Shaping a nanobody against KhpA

Just past a short loop in KhpA, near the start of a helix, sits an arginine with two more close beside it in the sequence. This basic cluster borders a mostly helical surface rich in alanine and leucine. KhpA, an RNA-binding protein from Bacillaceae, is our target, and the binder is a 124-residue nanobody.

Target sequence, possibly one domain of the protein: MGQTIELVKTLVKALVEHPEEVHVTEQVQEREVRFRLTVHPEDIRHVIGRRGRTIQAIRTVVAAAMASPGMRIHLEVHQREGVEE

Starting nanobody: QVQLQESGGGLVQAGGSLRLSCATSTHLSKNMVIAWFRQAPGKEREFVAVLVLKGDLTDYANSVKNRFTISRDNAKNTVYLQMNSLKPEDTAVYYCAALDLNPKGPGGPPGPNWGQGTQVTVSS

Structure prediction before any mutation:
Amino acid sequence: MGQTIELVKTLVKALVEHPEEVHVTEQVQEREVRFRLTVHPEDIRHVIGRRGRTIQAIRTVVAAAMASPGMRIHLEVHQREGVEE
Amino acid sequence: QVQLQESGGGLVQAGGSLRLSCATSTHLSKNMVIAWFRQAPGKEREFVAVLVLKGDLTDYANSVKNRFTISRDNAKNTVYLQMNSLKPEDTAVYYCAALDLNPKGPGGPPGPNWGQGTQVTVSS
Repeated sequence: MGQTIELVKTLVKALVEHPEEVHVTEQVQEREVRFRLTVHPEDIRHVIGRRGRTIQAIRTVVAAAMASPGMRIHLEVHQREGVEE
Repeated sequence: QVQLQESGGGLVQAGGSLRLSCATSTHLSKNMVIAWFRQAPGKEREFVAVLVLKGDLTDYANSVKNRFTISRDNAKNTVYLQMNSLKPEDTAVYYCAALDLNPKGPGGPPGPNWGQGTQVTVSS
């Protein structure tokens, strides 16, 4: 569901100090969807949260939005790569 | 934890409007996300609209964009879904869900809390 990626972007942008640096890509396989989140390095902690609580909350909302039985949802958080500053 | 109650559904002719309400048992805190989903018979539940209370950020499924508007009233602890220009394909049970994006308690984040749903039927 392509609209789910926009939900992910919206949630992540609400949590970070540098929303313009947020990028999300989606990889769909047979029983799995992987969302690769790229954020400013200083924002990693804001997306993950204490003991991973925030990223798990995001996963829970995303799983509800997809409503696809048996589909595993993975959220991977990465820092922004190789950009000239 | 948070209890949710949807209301405002009913039967309406195509082109009409309805406003759904999602009343919460607690104050709407800035860390909350309130979302509307819908499920038609024989179909999977699908995302409709989301309100991220921090910053009042909204987003919509493409199928409802420019026709539906999500909003809130903090004094009433209620989130609304205004549905305009309704089509027969909008017929579904509509659910609201609430989640805290920055939970502070031990034991991890609570899962989304769901209401019982409210039926919207759009006749052609």

All structures and effects on binding described here come from computer prediction, not from experiments. Residues are numbered sequentially along each chain, without an antibody numbering scheme. At each step a script makes substitutions in the parent, the best design so far. The first parent is the starting nanobody, which the model cannot place on the target with confidence.

1. K104→D in CDR3 is predicted to leave binding about the same. The substitution reverses a charge, but the nanobody has no reliable placement with either residue, so there are no contacts to compare. The parent keeps its lysine.

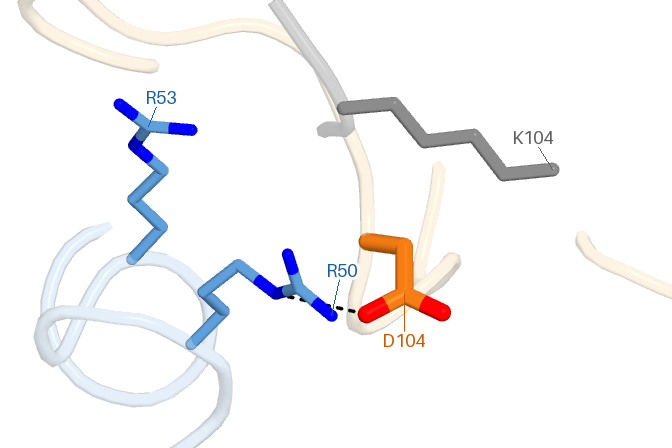
K104→D with target R50 and R53; in the close-ups, the old side chain is gray, the new one orange and the target's residues blue. Each close-up shows one of several predicted models, with close polar atoms joined by dashes; the text follows the consensus of the predictions, so the two can differ.

2. K54→A in CDR2, together with G108→S in CDR3, makes no real difference to the calculation. The binding mode remains uncertain, so this says little about what either position needs. Neither substitution is kept.

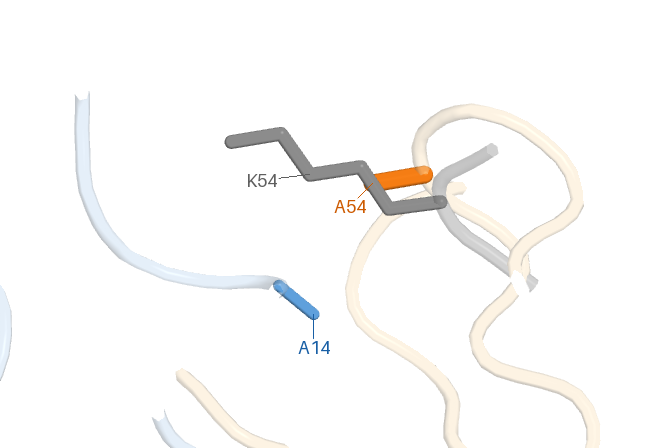
K54→A, shown with target A14.

3. L99→I and G105→D, both in CDR3, are predicted to strengthen binding. The nanobody now settles into a defined position, with I99 resting against target A57, T60 and V61. Isoleucine branches closer to the backbone than leucine and may fit this shallow, largely nonpolar stretch of helix better. D105 makes no consistent contact, but the pair arrives together, so the credit cannot be divided. Both enter the new parent.

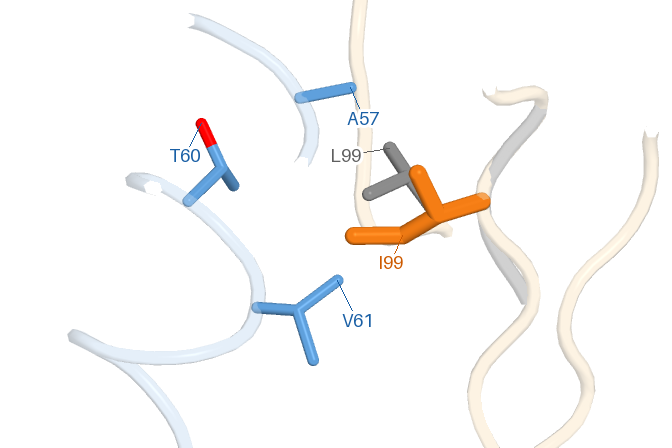
L99→I, shown with target A57, T60 and V61.

4. P110→R in CDR3 is disfavored by the calculation. The proline only grazes target Q56 and A57, yet with arginine the model loses confidence in the complex. Proline may hold the loop in a useful shape, and an extra positive charge may be unwelcome near the target's arginines. P110 stays.

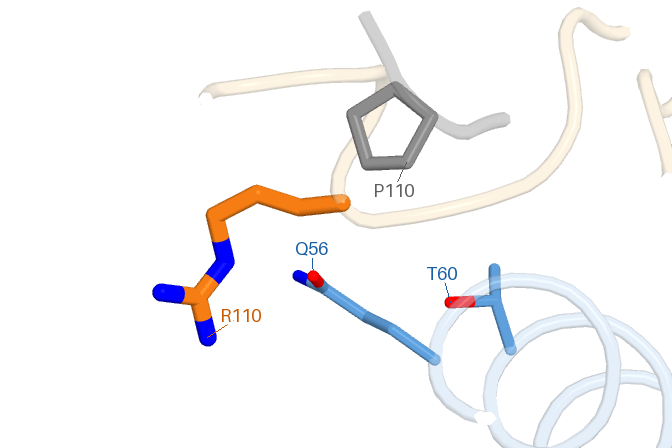
P110→R, laid onto the parent's pose, with target Q56 and T60.

5. D100→A in CDR3 is predicted to weaken binding. The aspartate merely brushes target A57, but the alanine variant has no dependable placement. So light a contact does not explain the loss; the side chain may instead support the loop's own structure. The parent is unchanged.

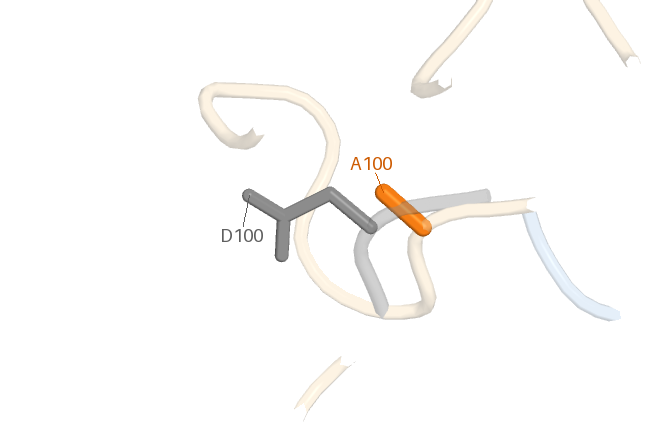
D100→A, with no target residue close enough to be drawn.

6. The calculation disfavors V52→L with D59→R, both in CDR2. V52 lies against target A14, and leucine extends that contact to T10 and L11. R59 retains the aspartate's packing and hydrogen bond with target T10, while removing a negative charge from beside target E6. Both look like reasonable trades, so the contacts leave the result unexplained. Both substitutions are dropped.

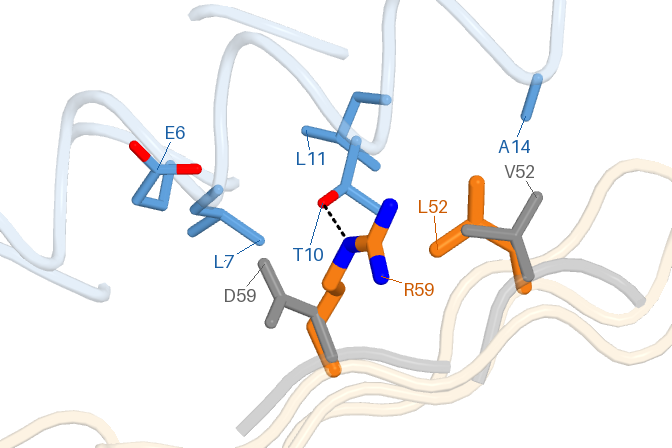
V52→L and D59→R, shown with target E6, L7, T10, L11 and A14.

7. P106→D in CDR3 has no clear effect on predicted binding. The proline lightly touches target R53. An aspartate could in principle pair with that arginine, but this one finds no lasting partner on the target. The parent keeps P106.

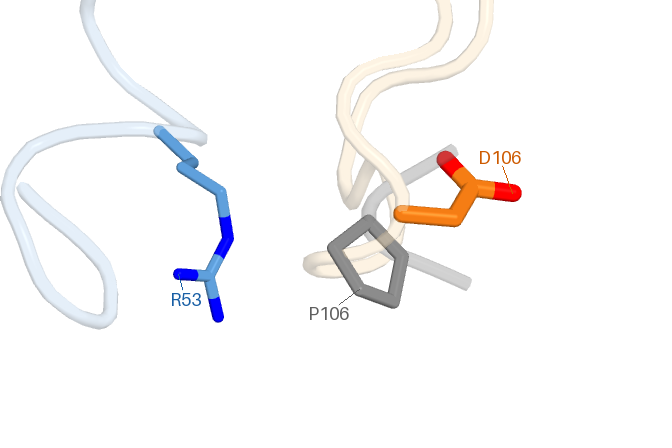
P106→D, shown with target R53.

8. D59→Y in CDR2 and P106→W in CDR3 come out about level with the parent in the calculation. Y59 gives up the aspartate's contacts with target T10 and its unfavorable closeness to E6. It lies instead along target Q3, E6 and L7, hydrogen bonding to the backbone of Q3. W106 swaps a glancing contact with target R53 for one with R51. The larger rings bring no net gain, and neither is carried forward.

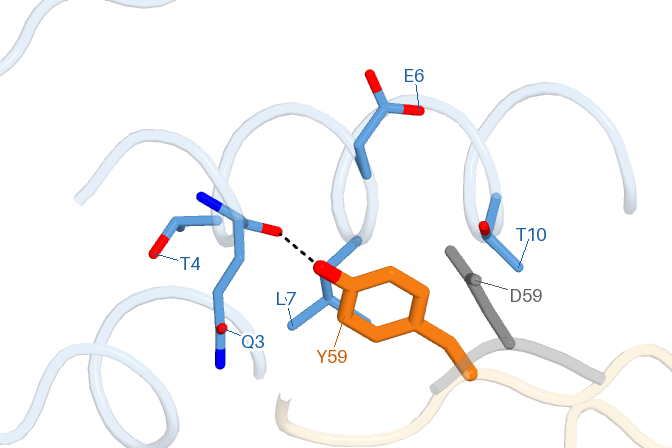
D59→Y, shown with target Q3, T4, E6, L7 and T10.

9. L101→G and G111→S, both in CDR3, are predicted to weaken binding. L101 nestles against target L15 while its backbone hydrogen bonds to target T54; G111 just reaches target T60. The variant cannot be placed reliably. Losing the leucine's hydrophobic contact is a plausible cause, though the serine's part is not separated. The parent stands.

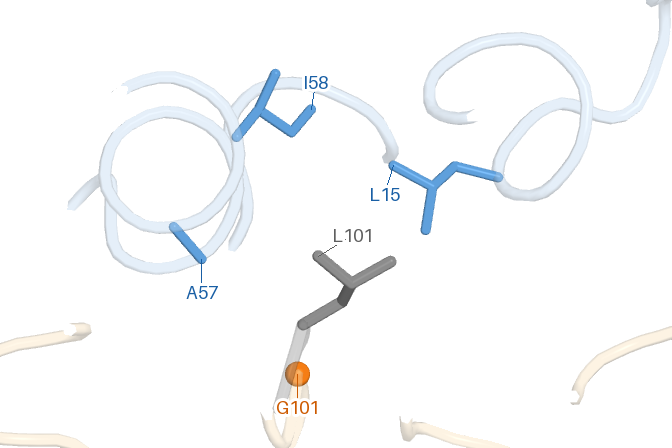
L101→G, laid onto the parent's pose, with target L15, A57 and I58.

10. K54→H in CDR2, combined with I99→L in CDR3, is disfavored by the calculation. In the parent, K54 skims target A14 and I99 covers target A57, T60 and V61. With the substitutions, the binding mode becomes uncertain again. This fits the idea that isoleucine matters in step 3, but the histidine could also be responsible. K54 and I99 remain.

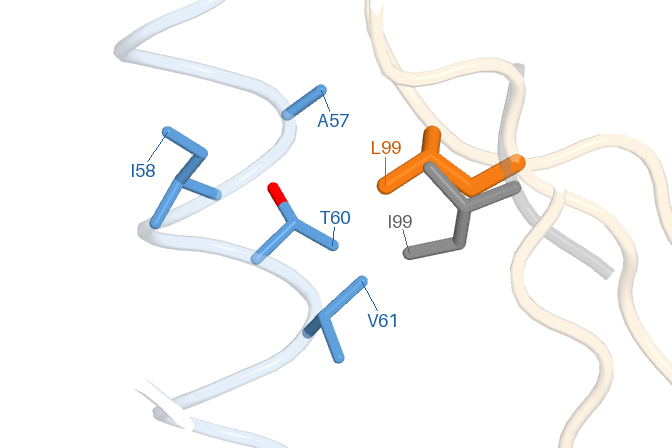
I99→L, shown with target A57, I58, T60 and V61.

11. On its own, L101→W in CDR3 is predicted to weaken binding. The parent's packing against target L15 and backbone hydrogen bond to target T54 give way to an uncertain complex. Read alongside step 9, this suggests a space suited to a medium-sized aliphatic side chain, which glycine would leave empty and tryptophan would overfill. L101 is retained.

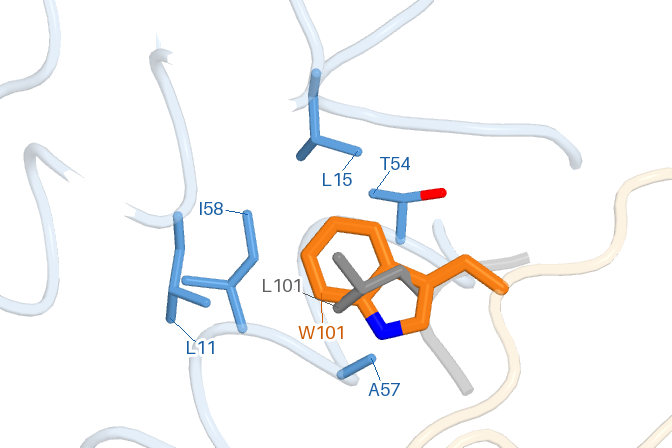
L101→W, shown with target L11, L15, T54, A57 and I58.

12. G55→K in CDR2 and G108→P in CDR3 are strongly favored by the calculation. Where G55 has no regular contact, K55 lies over target A14 and hydrogen bonds to the backbone of target K13 and V16. A helix ends here, and its exposed carbonyl oxygens are natural partners for a lysine's positive tip. Position 108 makes no steady contact before or after, though proline may stiffen the loop. Elsewhere, binder D59 gains a hydrogen bond to the backbone of target L7, and binder K104 uses its own backbone to bond with target R53. Either substitution may contribute, and both pass into the new parent.

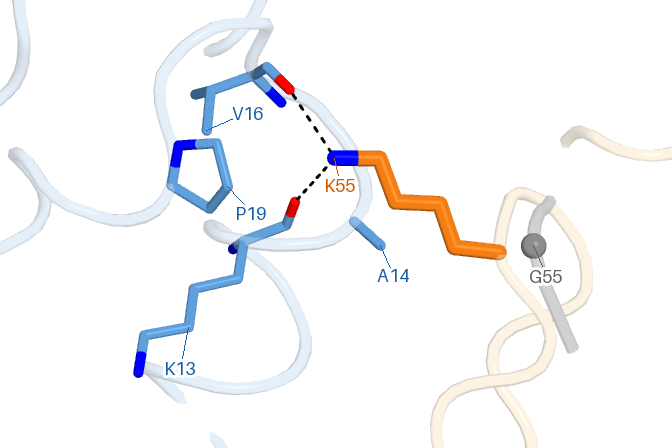
G55→K, shown with target K13, A14, V16 and P19.

13. L57→A in CDR2 with P103→A in CDR3 is predicted to weaken binding sharply. L57 packs against target K13 and A14, whereas alanine only grazes T10 and A14. The close contact between binder P103 and target R53 also fades, and the backbone hydrogen bond from binder K104 to that arginine disappears. Both substitutions remove nonpolar surface, which probably costs packing in both loops. Neither is kept.

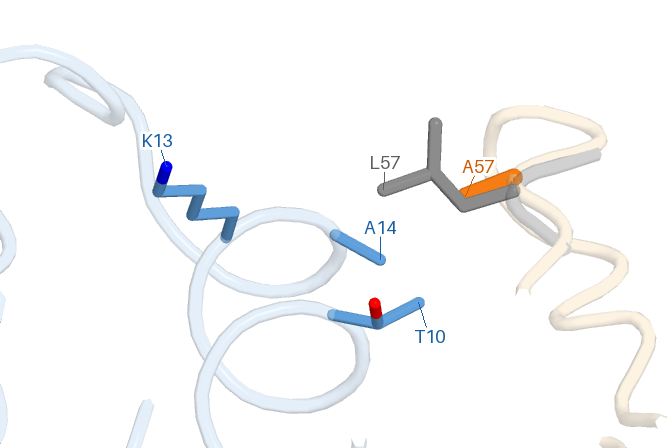
L57→A, shown with target T10, K13 and A14.

14. The calculation strongly disfavors K55→F in CDR2 paired with P109→Q in CDR3. A phenylalanine ring cannot reproduce the lysine's hydrogen bonds to the backbone of target K13 and V16. P109 only brushes target Q56, but replacing it may loosen the loop. The model no longer settles on a binding mode, and the parent keeps both residues.

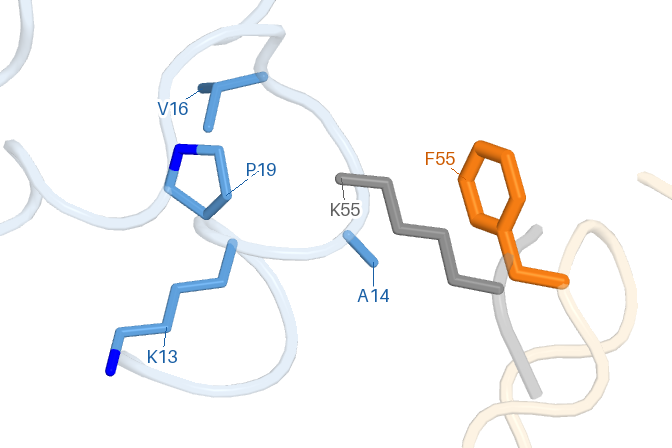
K55→F, shown with target K13, A14, V16 and P19.

15. G111→T in CDR3 is predicted to strengthen binding. The glycine faintly touches target T60, and the threonine has no consistent target contact at all. The gain appears further along the loop, where binder D105 now forms a salt bridge with target R50. Threonine allows fewer backbone shapes than glycine, so it may help by positioning the loop. It joins the new parent.

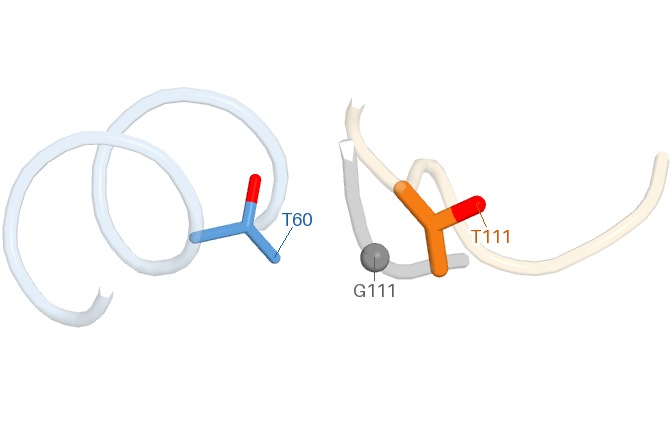
G111→T, shown with target T60.

16. D100→E in CDR3 is disfavored by the calculation. Both residues only skim target A57, but with glutamate the neighboring binder residue I99 loses its packing against that alanine. Since removing the side chain in step 5 and lengthening it here are both unfavorable, aspartate's exact reach seems to matter, perhaps for shaping the loop. D100 stays.

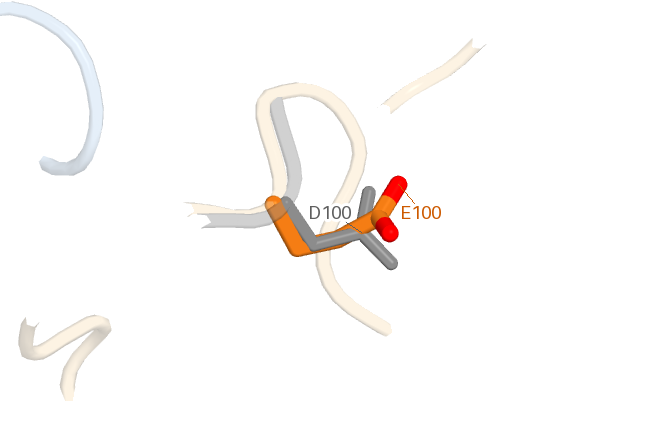
D100→E, with no target residue near enough to appear.

17. K55→D in CDR2 and G107→F in CDR3 are predicted to weaken binding greatly. D55 loses the hydrogen bonds to the backbone of target K13 and V16 and hardly reaches A14; a short, negative side chain is a poor match for carbonyl oxygens. Nearby, binder L57 loses target K13, and binder D59 loses its contacts with target E6 and the backbone of L7. F107 gives up the glycine's backbone hydrogen bond to target R53, although the backbone of binder P103 picks one up. With both loops disturbed, the blame cannot be assigned, and neither substitution is kept.

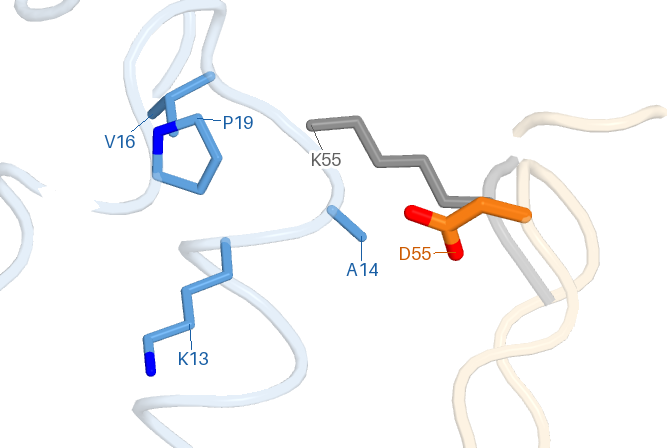
K55→D, shown with target K13, A14, V16 and P19.

The best design overall is the one from step 15, carrying G55→K, L99→I, G105→D, G108→P and G111→T. It is predicted to bind far better than the starting nanobody, with a confidently modelled interface.

Final nanobody: QVQLQESGGGLVQAGGSLRLSCATSTHLSKNMVIAWFRQAPGKEREFVAVLVLKKDLTDYANSVKNRFTISRDNAKNTVYLQMNSLKPEDTAVYYCAAIDLNPKDPGPPPTPNWGQGTQVTVSS

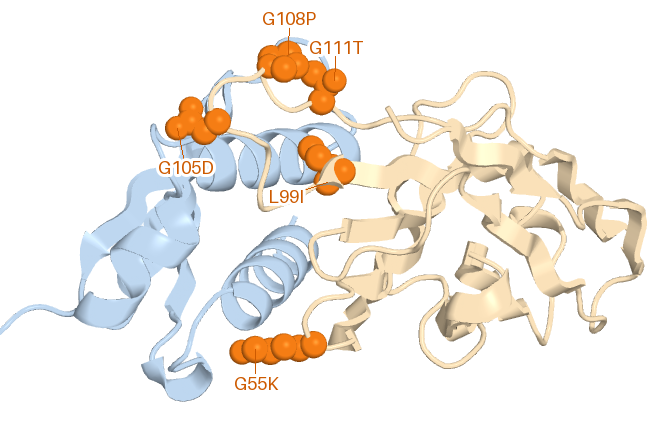
The whole final complex, with the target pale blue, the binder pale orange and the side chains that differ from the start as orange spheres.

What does KhpA want from a binder? The predictions favor nonpolar coverage of its helices. Binder V33, F47, V50, V52 and L57 cover the face formed by target L7, L11 and A14, while framework F37 and W114 meet the area around target A64 and A65. In CDR3, the favored residues are a branched I99 against target A57 and V61 and a medium-sized L101 against target L15 and A57.

At the edges, the predictions favor well-placed polar groups. A long, positive hydrogen bond donor at binder position 55 suits the backbone of target K13 and V16. An acidic side chain at binder position 105 pairs with target R50 and R51 in the final model. Target R53 is held by packing from binder P103 and D105 and by the backbones of binder K104, G107 and P108. The loop around them does best with D100, P110 and T111, probably for reasons of shape.

The predictions argue against tryptophan at binder position 101, arginine at 110, and alanine or glutamate at 100. With less certainty, because they come in pairs, they also discourage aromatic or acidic residues at 55, a bulky residue at 107, and trimming L57, L101 or P103.